Fitting a minibinder to a Micrococcaceae endonuclease domain

This site posed a problem of mixed chemistry: a greasy helical patch lay beside acidic side chains, while the neighbouring surface was rich in arginine, lysine and histidine. The target was an endonuclease domain-containing protein from Micrococcaceae, possibly just one domain of it. All structures and binding outcomes here were computed, not measured.

Target: MLDRHKGTPGIRRARLALEQARVGADSAPETRLRLALERAGLPEPELNQPTELGFGVVREPDLGYREQRVAVEYEGEGHSEPAQIVRDIEREEDYSRAGWHLVRISKRHMGNDARSAVSKVLAAMQERGWTPK

Starting binder, 90 residues: MLTERQKRILEGYQQLGILIDIDVDKSPNSATLSLYKDDDGEPYASASIKKESDVKEVLSELKGKLEKLSEEDYNFVVFMIEDAIKRLKQ

The predicted pose of the binder on its target:
Amino acid sequence: MLDRHKGTPGIRRARLALEQARVGADSAPETRLRLALERAGLPEPELNQPTELGFGVVREPDLGYREQRVAVEYEGEGHSEPAQIVRDIEREEDYSRAGWHLVRISKRHMGNDARSAVSKVLAAMQERGWTPK
Amino acid sequence: MLTERQKRILEGYQQLGILIDIDVDKSPNSATLSLYKDDDGEPYASASIKKESDVKEVLSELKGKLEKLSEEDYNFVVFMIEDAIKRLKQ
Repeated sequence: MLDRHKGTPGIRRARLALEQARVGADSAPETRLRLALERAGLPEPELNQPTELGFGVVREPDLGYREQRVAVEYEGEGHSEPAQIVRDIEREEDYSRAGWHLVRISKRHMGNDARSAVSKVLAAMQERGWTPK
Repeated sequence: MLTERQKRILEGYQQLGILIDIDVDKSPNSATLSLYKDDDGEPYASASIKKESDVKEVLSELKGKLEKLSEEDYNFVVFMIEDAIKRLKQ
């Protein structure tokens, strides 16, 4: 029944409520981020979808808003090795070249129920013309 | 092979004593710089950058927040502002 009414506000809220009931502090940060964004009223993002950026480049952001060309990626904790830093720079350049905005989220943005992360993504979406329904 | 921009950014991130977050959005042509003291939540300084911005104007928006930075960290903040303005003009 719920899948037959995909996109209906009441059904979406029911799915969101069920997911929120199951998600805890030890859930993957990408999952906690997605739920925080949807709870704040942002649209349901695409998850890990191939995103063509031109010139043969395809990226799979953790979360994507294709209409606004906003990609959201969670950067895990880790020591910054030169190779990883270079890959991160190249990734950002690929998105930017294609007219996408890459919003990078890390541990520092996840405090207070991801308040800072939500603020960053909301700002990016609103700058690109998104408004709440 | 790394570009000169990539080399400078790599060098800066390997030497930083602060956490810097810069978001450049070429459509609609704006950027935001945020400085964090540690992994704990909120930025202690933030500034808006437009393609018409002057570096001095952006630095004045951060006034008083950059005084405790090492010379290297300060120079990297200046570089990131300059780079953002340049990218917005492209």

The binder's first helix lay along the target's P82, I85, V86 and I89, and its first strand offered aspartates to the target's K120 and R128. Each mutant was compared with the parent, the best design up to that point, and was dropped unless it ranked higher. All changes were made in the binder.

The first mutant changed Q to Y at position 6 and D to Q at position 39, and predicted affinity fell sharply. Q6 had hydrogen-bonded to the target's E93, and D39 had rested against its R108. The mutant had no reliable placement, so its contacts could not be read.

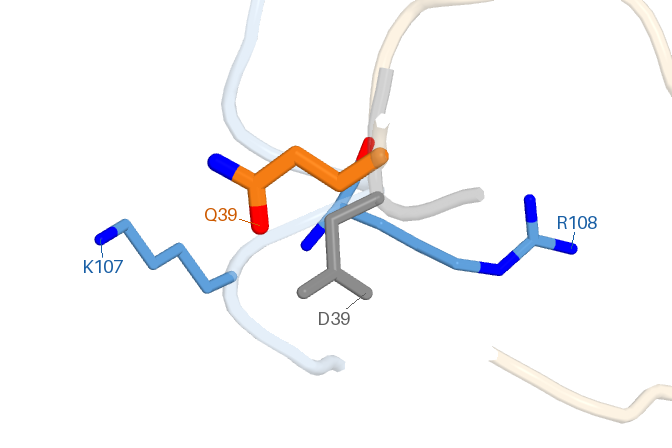
D to Q at position 39 near the target's K107 and R108, with the old side chain gray, the new one orange and target residues blue. In every panel, a dashed line is a polar contact in that particular model; the discussion ignores those that don't recur across predictions.

With I to E at position 22 and G to Y at position 41, computed binding went far down. I22 had only grazed the target's R104, while G41 had made a backbone hydrogen bond with its R108. Tyrosine may have crowded that close approach, but no dependable pose emerged to check this.

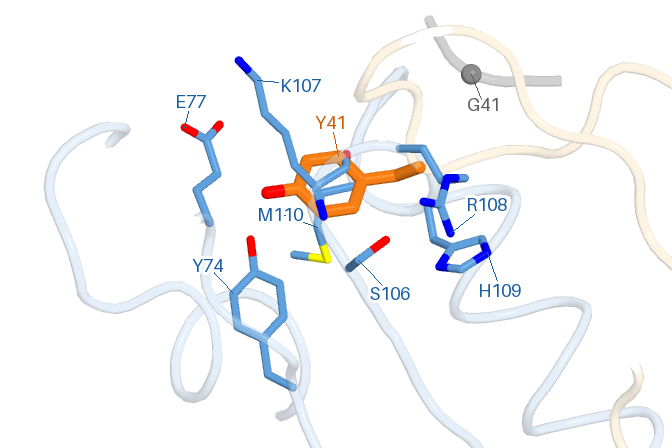
G to Y at position 41, overlaid on the parent's pose near the target's K107, R108 and H109.

Changing S to Y at position 27 and E to T at position 42 was expected to hurt badly. Both were loop residues: S27 had a backbone hydrogen bond to the target's R128, and E42 brushed its R115. The new pose was uncertain, and either change could have been responsible.

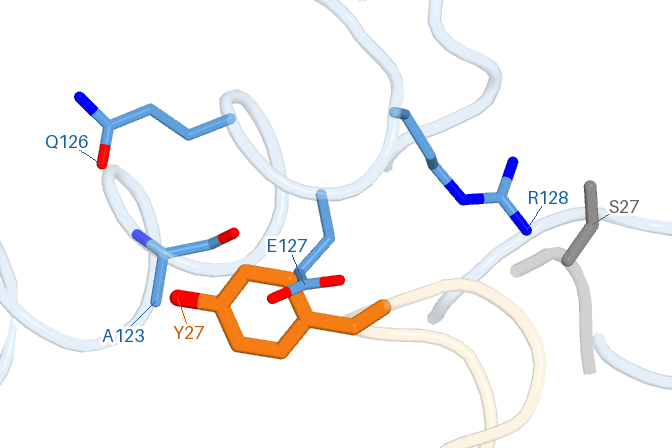
S to Y at position 27, overlaid on the parent's pose near the target's E127 and R128.

R to L at position 5, together with E to D at position 42, lowered predicted affinity greatly. Leucine could not replace the salt bridge from R5 to the target's E93, a plausible cause, though the complex was unresolved and the loop had changed too.

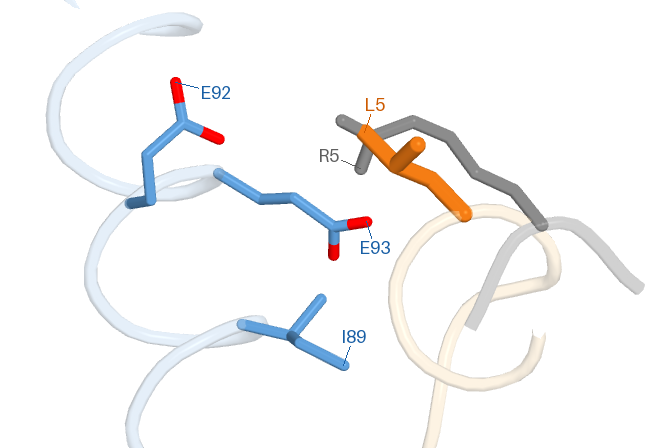
R to L at position 5, overlaid on the parent's pose near the target's I89, E92 and E93.

Next came Q to F at position 14 and D to S at position 21, and computed binding dropped steeply. Q14 had skimmed the target's P82 and I85, whereas D21 had engaged its H109 and K120. Serine lacked the charge for the K120 salt bridge, but no trustworthy pose was found.

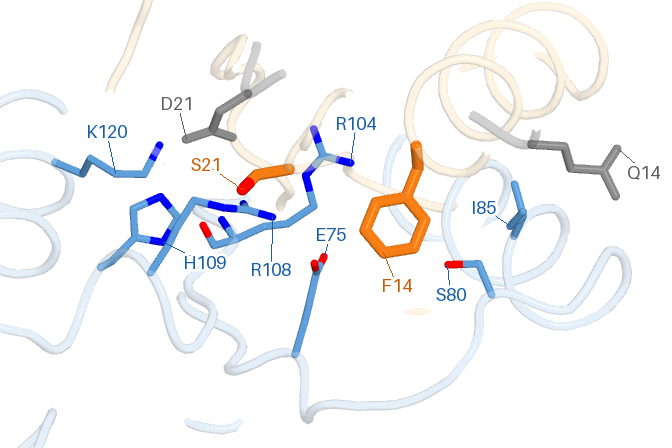
Q to F at position 14 and D to S at position 21, overlaid on the parent's pose near the target's I85, H109 and K120.

D to E at position 21, alone, was expected to hurt. Glutamate kept the charge but added a methylene, which may have altered its fit against the target's H109 and K120 in this parent. The placement was too doubtful to tell.

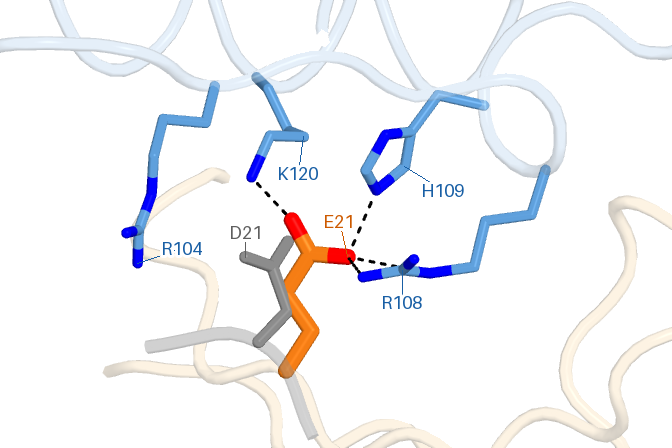
D to E at position 21 near the target's R104, R108, H109 and K120.

Predicted affinity fell a long way with L to F at position 2 and I to N at position 22. L2 had nestled against the target's V86, while I22 had hardly any contact to lose. Neither replacement could be placed with confidence.

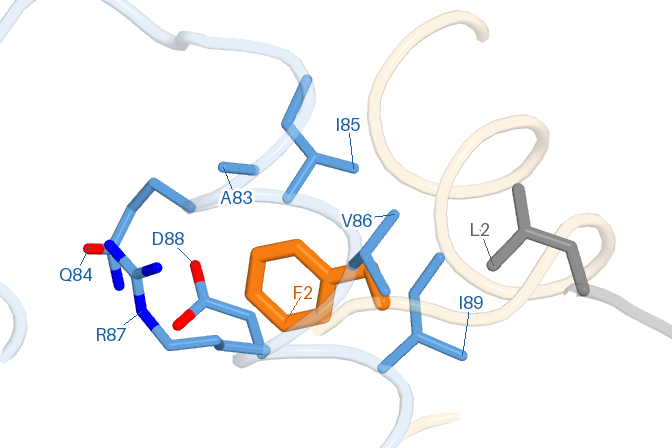
L to F at position 2, overlaid on the parent's pose near the target's I85, V86 and I89.

Pairing L to Y at position 2 with R to H at position 87 sent computed binding sharply down. Besides the L2 contact with the target's V86, this altered the third helix, where R87 had formed a salt bridge with the target's E92 and a hydrogen bond with its S96. No credible pose separated the two effects.

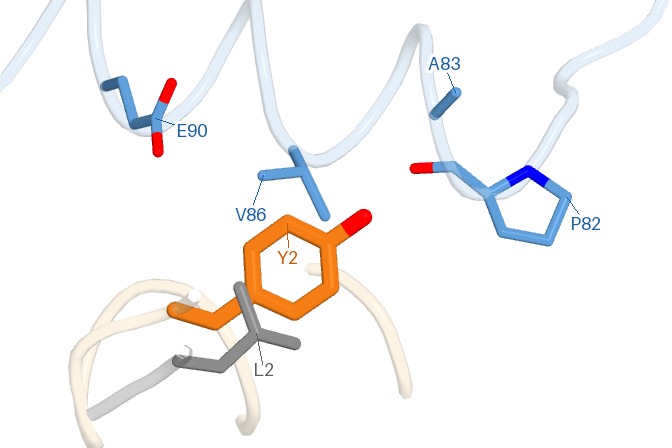
L to Y at position 2, overlaid on the parent's pose near the target's P82, V86 and E90.

L to V at position 19 and D to T at position 21 were expected to hurt severely. Valine offered less reach toward the target's R108, where L19 had lain, and threonine offered no charge to its K120. The mutant's own contacts remained unknown.

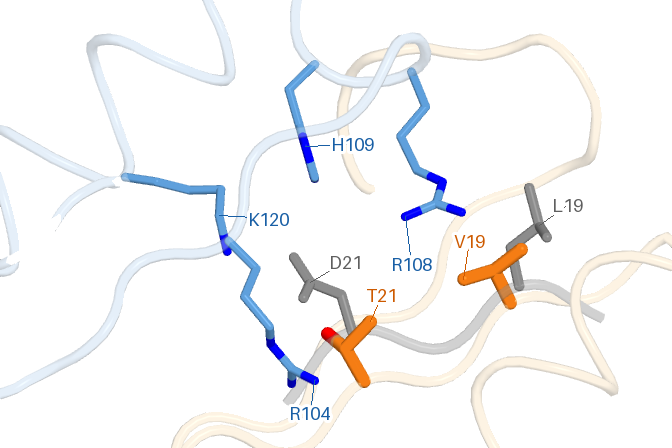
L to V at position 19 and D to T at position 21, overlaid on the parent's pose near the target's R108, H109 and K120.

When L to F at position 2 was tested by itself, predicted affinity fell steeply and the pose was unreliable. This change alone could thus account for its earlier pairing's result. With the tyrosine mutant, it suggested that the spot beside the target's V86 suited leucine better than a rigid ring.

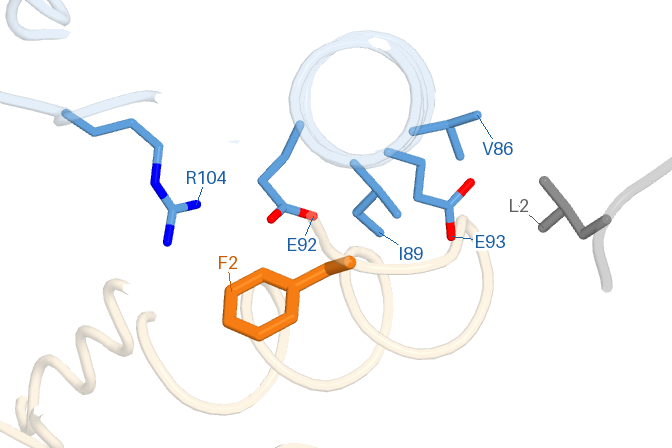
L to F at position 2, overlaid on the parent's pose near the target's V86 and I89.

With Y to R at position 13 and D to E at position 21, computed binding went up, and this mutant became the parent. R13 lay against the target's I85 as tyrosine had, despite the like charge of its nearby R104. E21 kept the bonds to the target's H109 and K120, and the binder's D38 replaced G41 in making a backbone hydrogen bond to R108. Since E21 alone had scored below the same parent, R13 made the difference in this pairing, though the contacts did not show why.

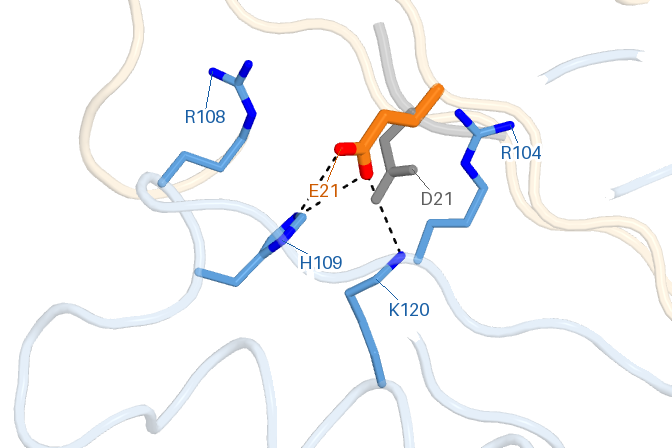
D to E at position 21 near the target's R104, R108, H109 and K120.

G to K at position 17 was expected to hurt greatly. G17 had made no lasting contact with the target, and the mutant had no clear pose. Perhaps the loop needed a backbone shape that glycine adopts more easily.

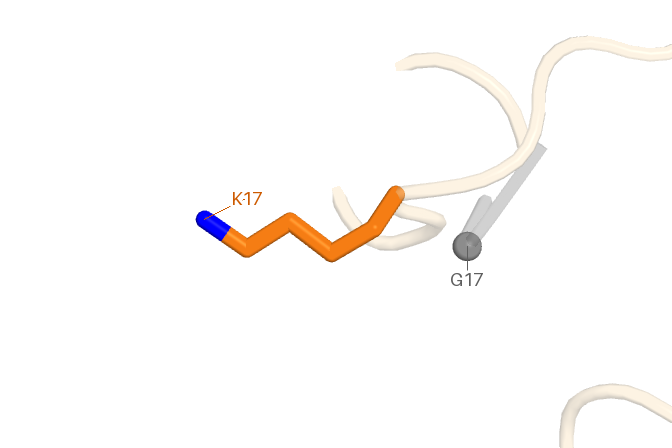
G to K at position 17, with no target residue close enough to draw.

Predicted affinity dropped heavily after Q to N at position 6 and R to V at position 13. Both side chains became shorter, possibly too short for Q6's hydrogen bond to the target's E93 or R13's contact with its I85. The prediction settled on no firm arrangement.

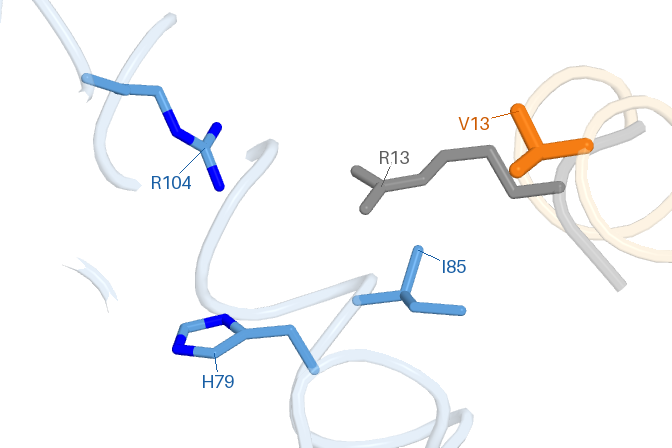
R to V at position 13, overlaid on the parent's pose near the target's H79, I85 and R104.

D to F at position 39 took computed binding far down. In this parent D39 formed a salt bridge with the target's R108. The pose was uncertain, but both replacements tried here had removed the acid, suggesting that its charge mattered.

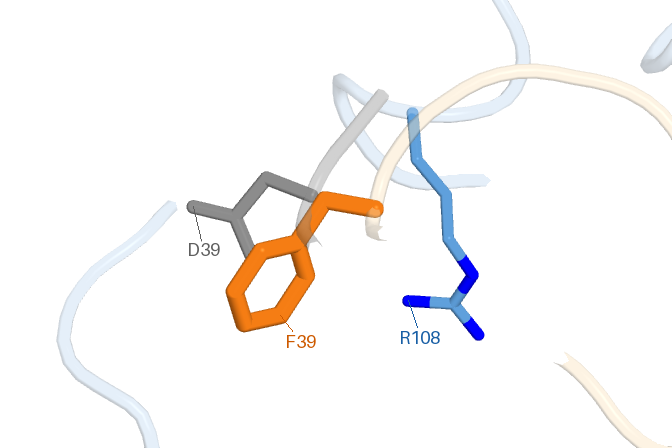
D to F at position 39 near the target's R108.

For R to Q at position 5, predicted affinity fell sharply. No secure pose remained. Glutamine could still donate hydrogen bonds but, like leucine, lacked a positive charge, so the salt bridge to the target's E93 was probably important.

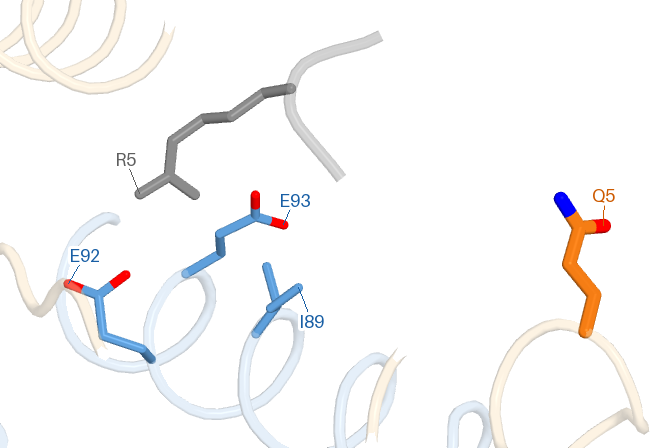
R to Q at position 5, overlaid on the parent's pose near the target's I89, E92 and E93.

R to K at position 87 was expected to hurt considerably. Lysine kept the charge with which R87 had met the target's E92, but lacked the broad guanidinium group that also reached its S96. With the placement in doubt, the cause stayed open.

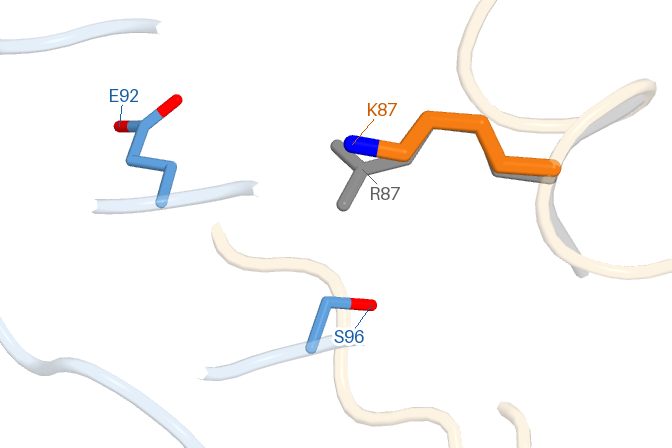
R to K at position 87 near the target's E92 and S96.

I to T at position 18 raised predicted affinity and was carried forward. Neither side chain touched the target consistently, although the binder's Q6 gained a contact with the target's I89. The benefit may have been indirect, through a more polar loop.

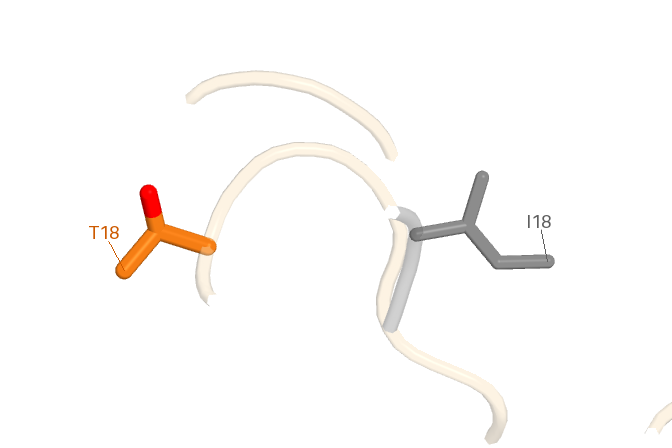
I to T at position 18, with the parent overlaid on the new pose and no target residue close enough to draw.

Computed binding went far down with I to L at position 9 and L to R at position 10. L9 still met the target's I89, but R10 kept only I85 and lost P82. The binder's R13 gained contacts with the target's I89 and E92, and Q14 with I85, while Q6 lost I89 and D38 lost R108. Putting a charge on the greasy patch was a likely cost, though it was not isolated.

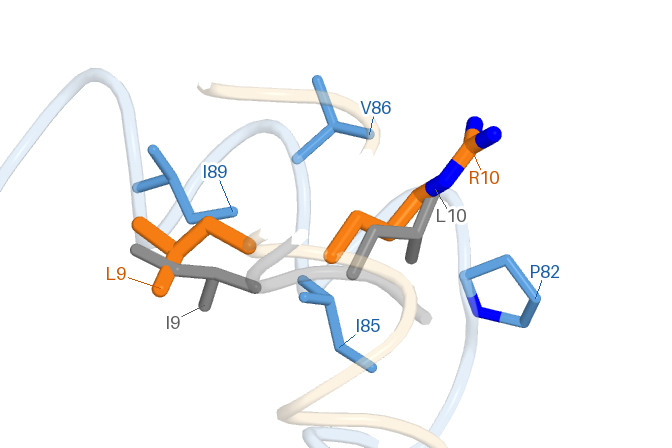
I to L at position 9 and L to R at position 10 near the target's P82, I85, V86 and I89.

D to S at position 23 with R to M at position 87 was expected to help, and both were kept. S23 traded salt bridges with the target's R104 and K120 for a hydrogen bond to its H101. M87 only brushed the target's S96, and the binder's R13 now paired with E92, perhaps compensating for the lost arginine. The binder's T18 and E42 gained hydrogen bonds to the target's R108 and S116, respectively. Neither change could be credited alone.

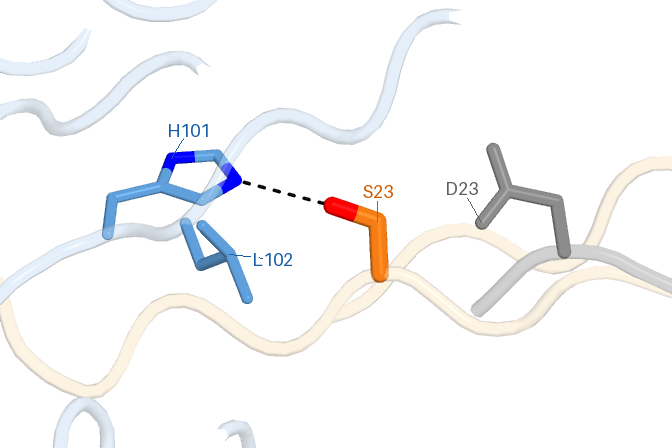
D to S at position 23, with the parent overlaid on the new pose near the target's H101 and L102.

That mutant was the best overall, with a confidently modelled interface and predicted affinity far above the start. It carried R13, T18, E21, S23 and M87.

Final binder: MLTERQKRILEGRQQLGTLIEISVDKSPNSATLSLYKDDDGEPYASASIKKESDVKEVLSELKGKLEKLSEEDYNFVVFMIEDAIKMLKQ

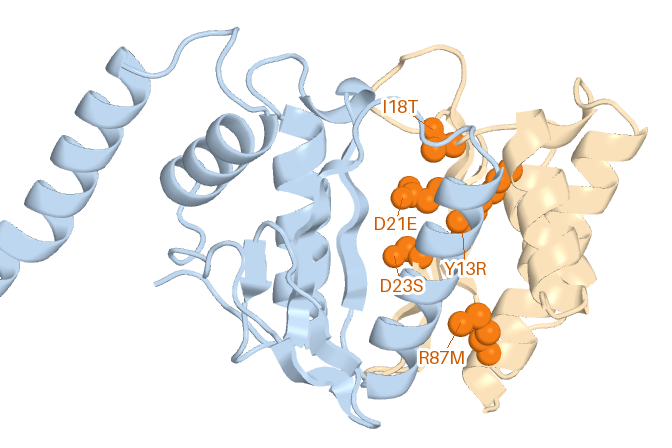
The final complex, with the target pale blue, the binder pale orange and side chains that differ from the start as orange spheres.

The predictions favored aliphatic binder residues L2, I9 and L10 over the target's P82, V86, I85 and I89, flanked by R5 and Q6 for its E93 and R13 for its E92. On the basic side, they favored binder acids at positions 21 and 25 for the target's K120 and R128, with polar groups and backbone bonds meeting H101, R108, H109 and S116. Positions 23 and 87 could give up their charges when changed together.

The predictions disfavored an aromatic ring at binder position 2, a neutral residue at 5, lysine at 17 or 87 and phenylalanine at 39. Arginine at 10 and uncharged residues at 21 also looked unwise, though they were tested only in pairs. Even keeping a charge was no guarantee, since glutamate at 21 was favored only once arginine stood at 13.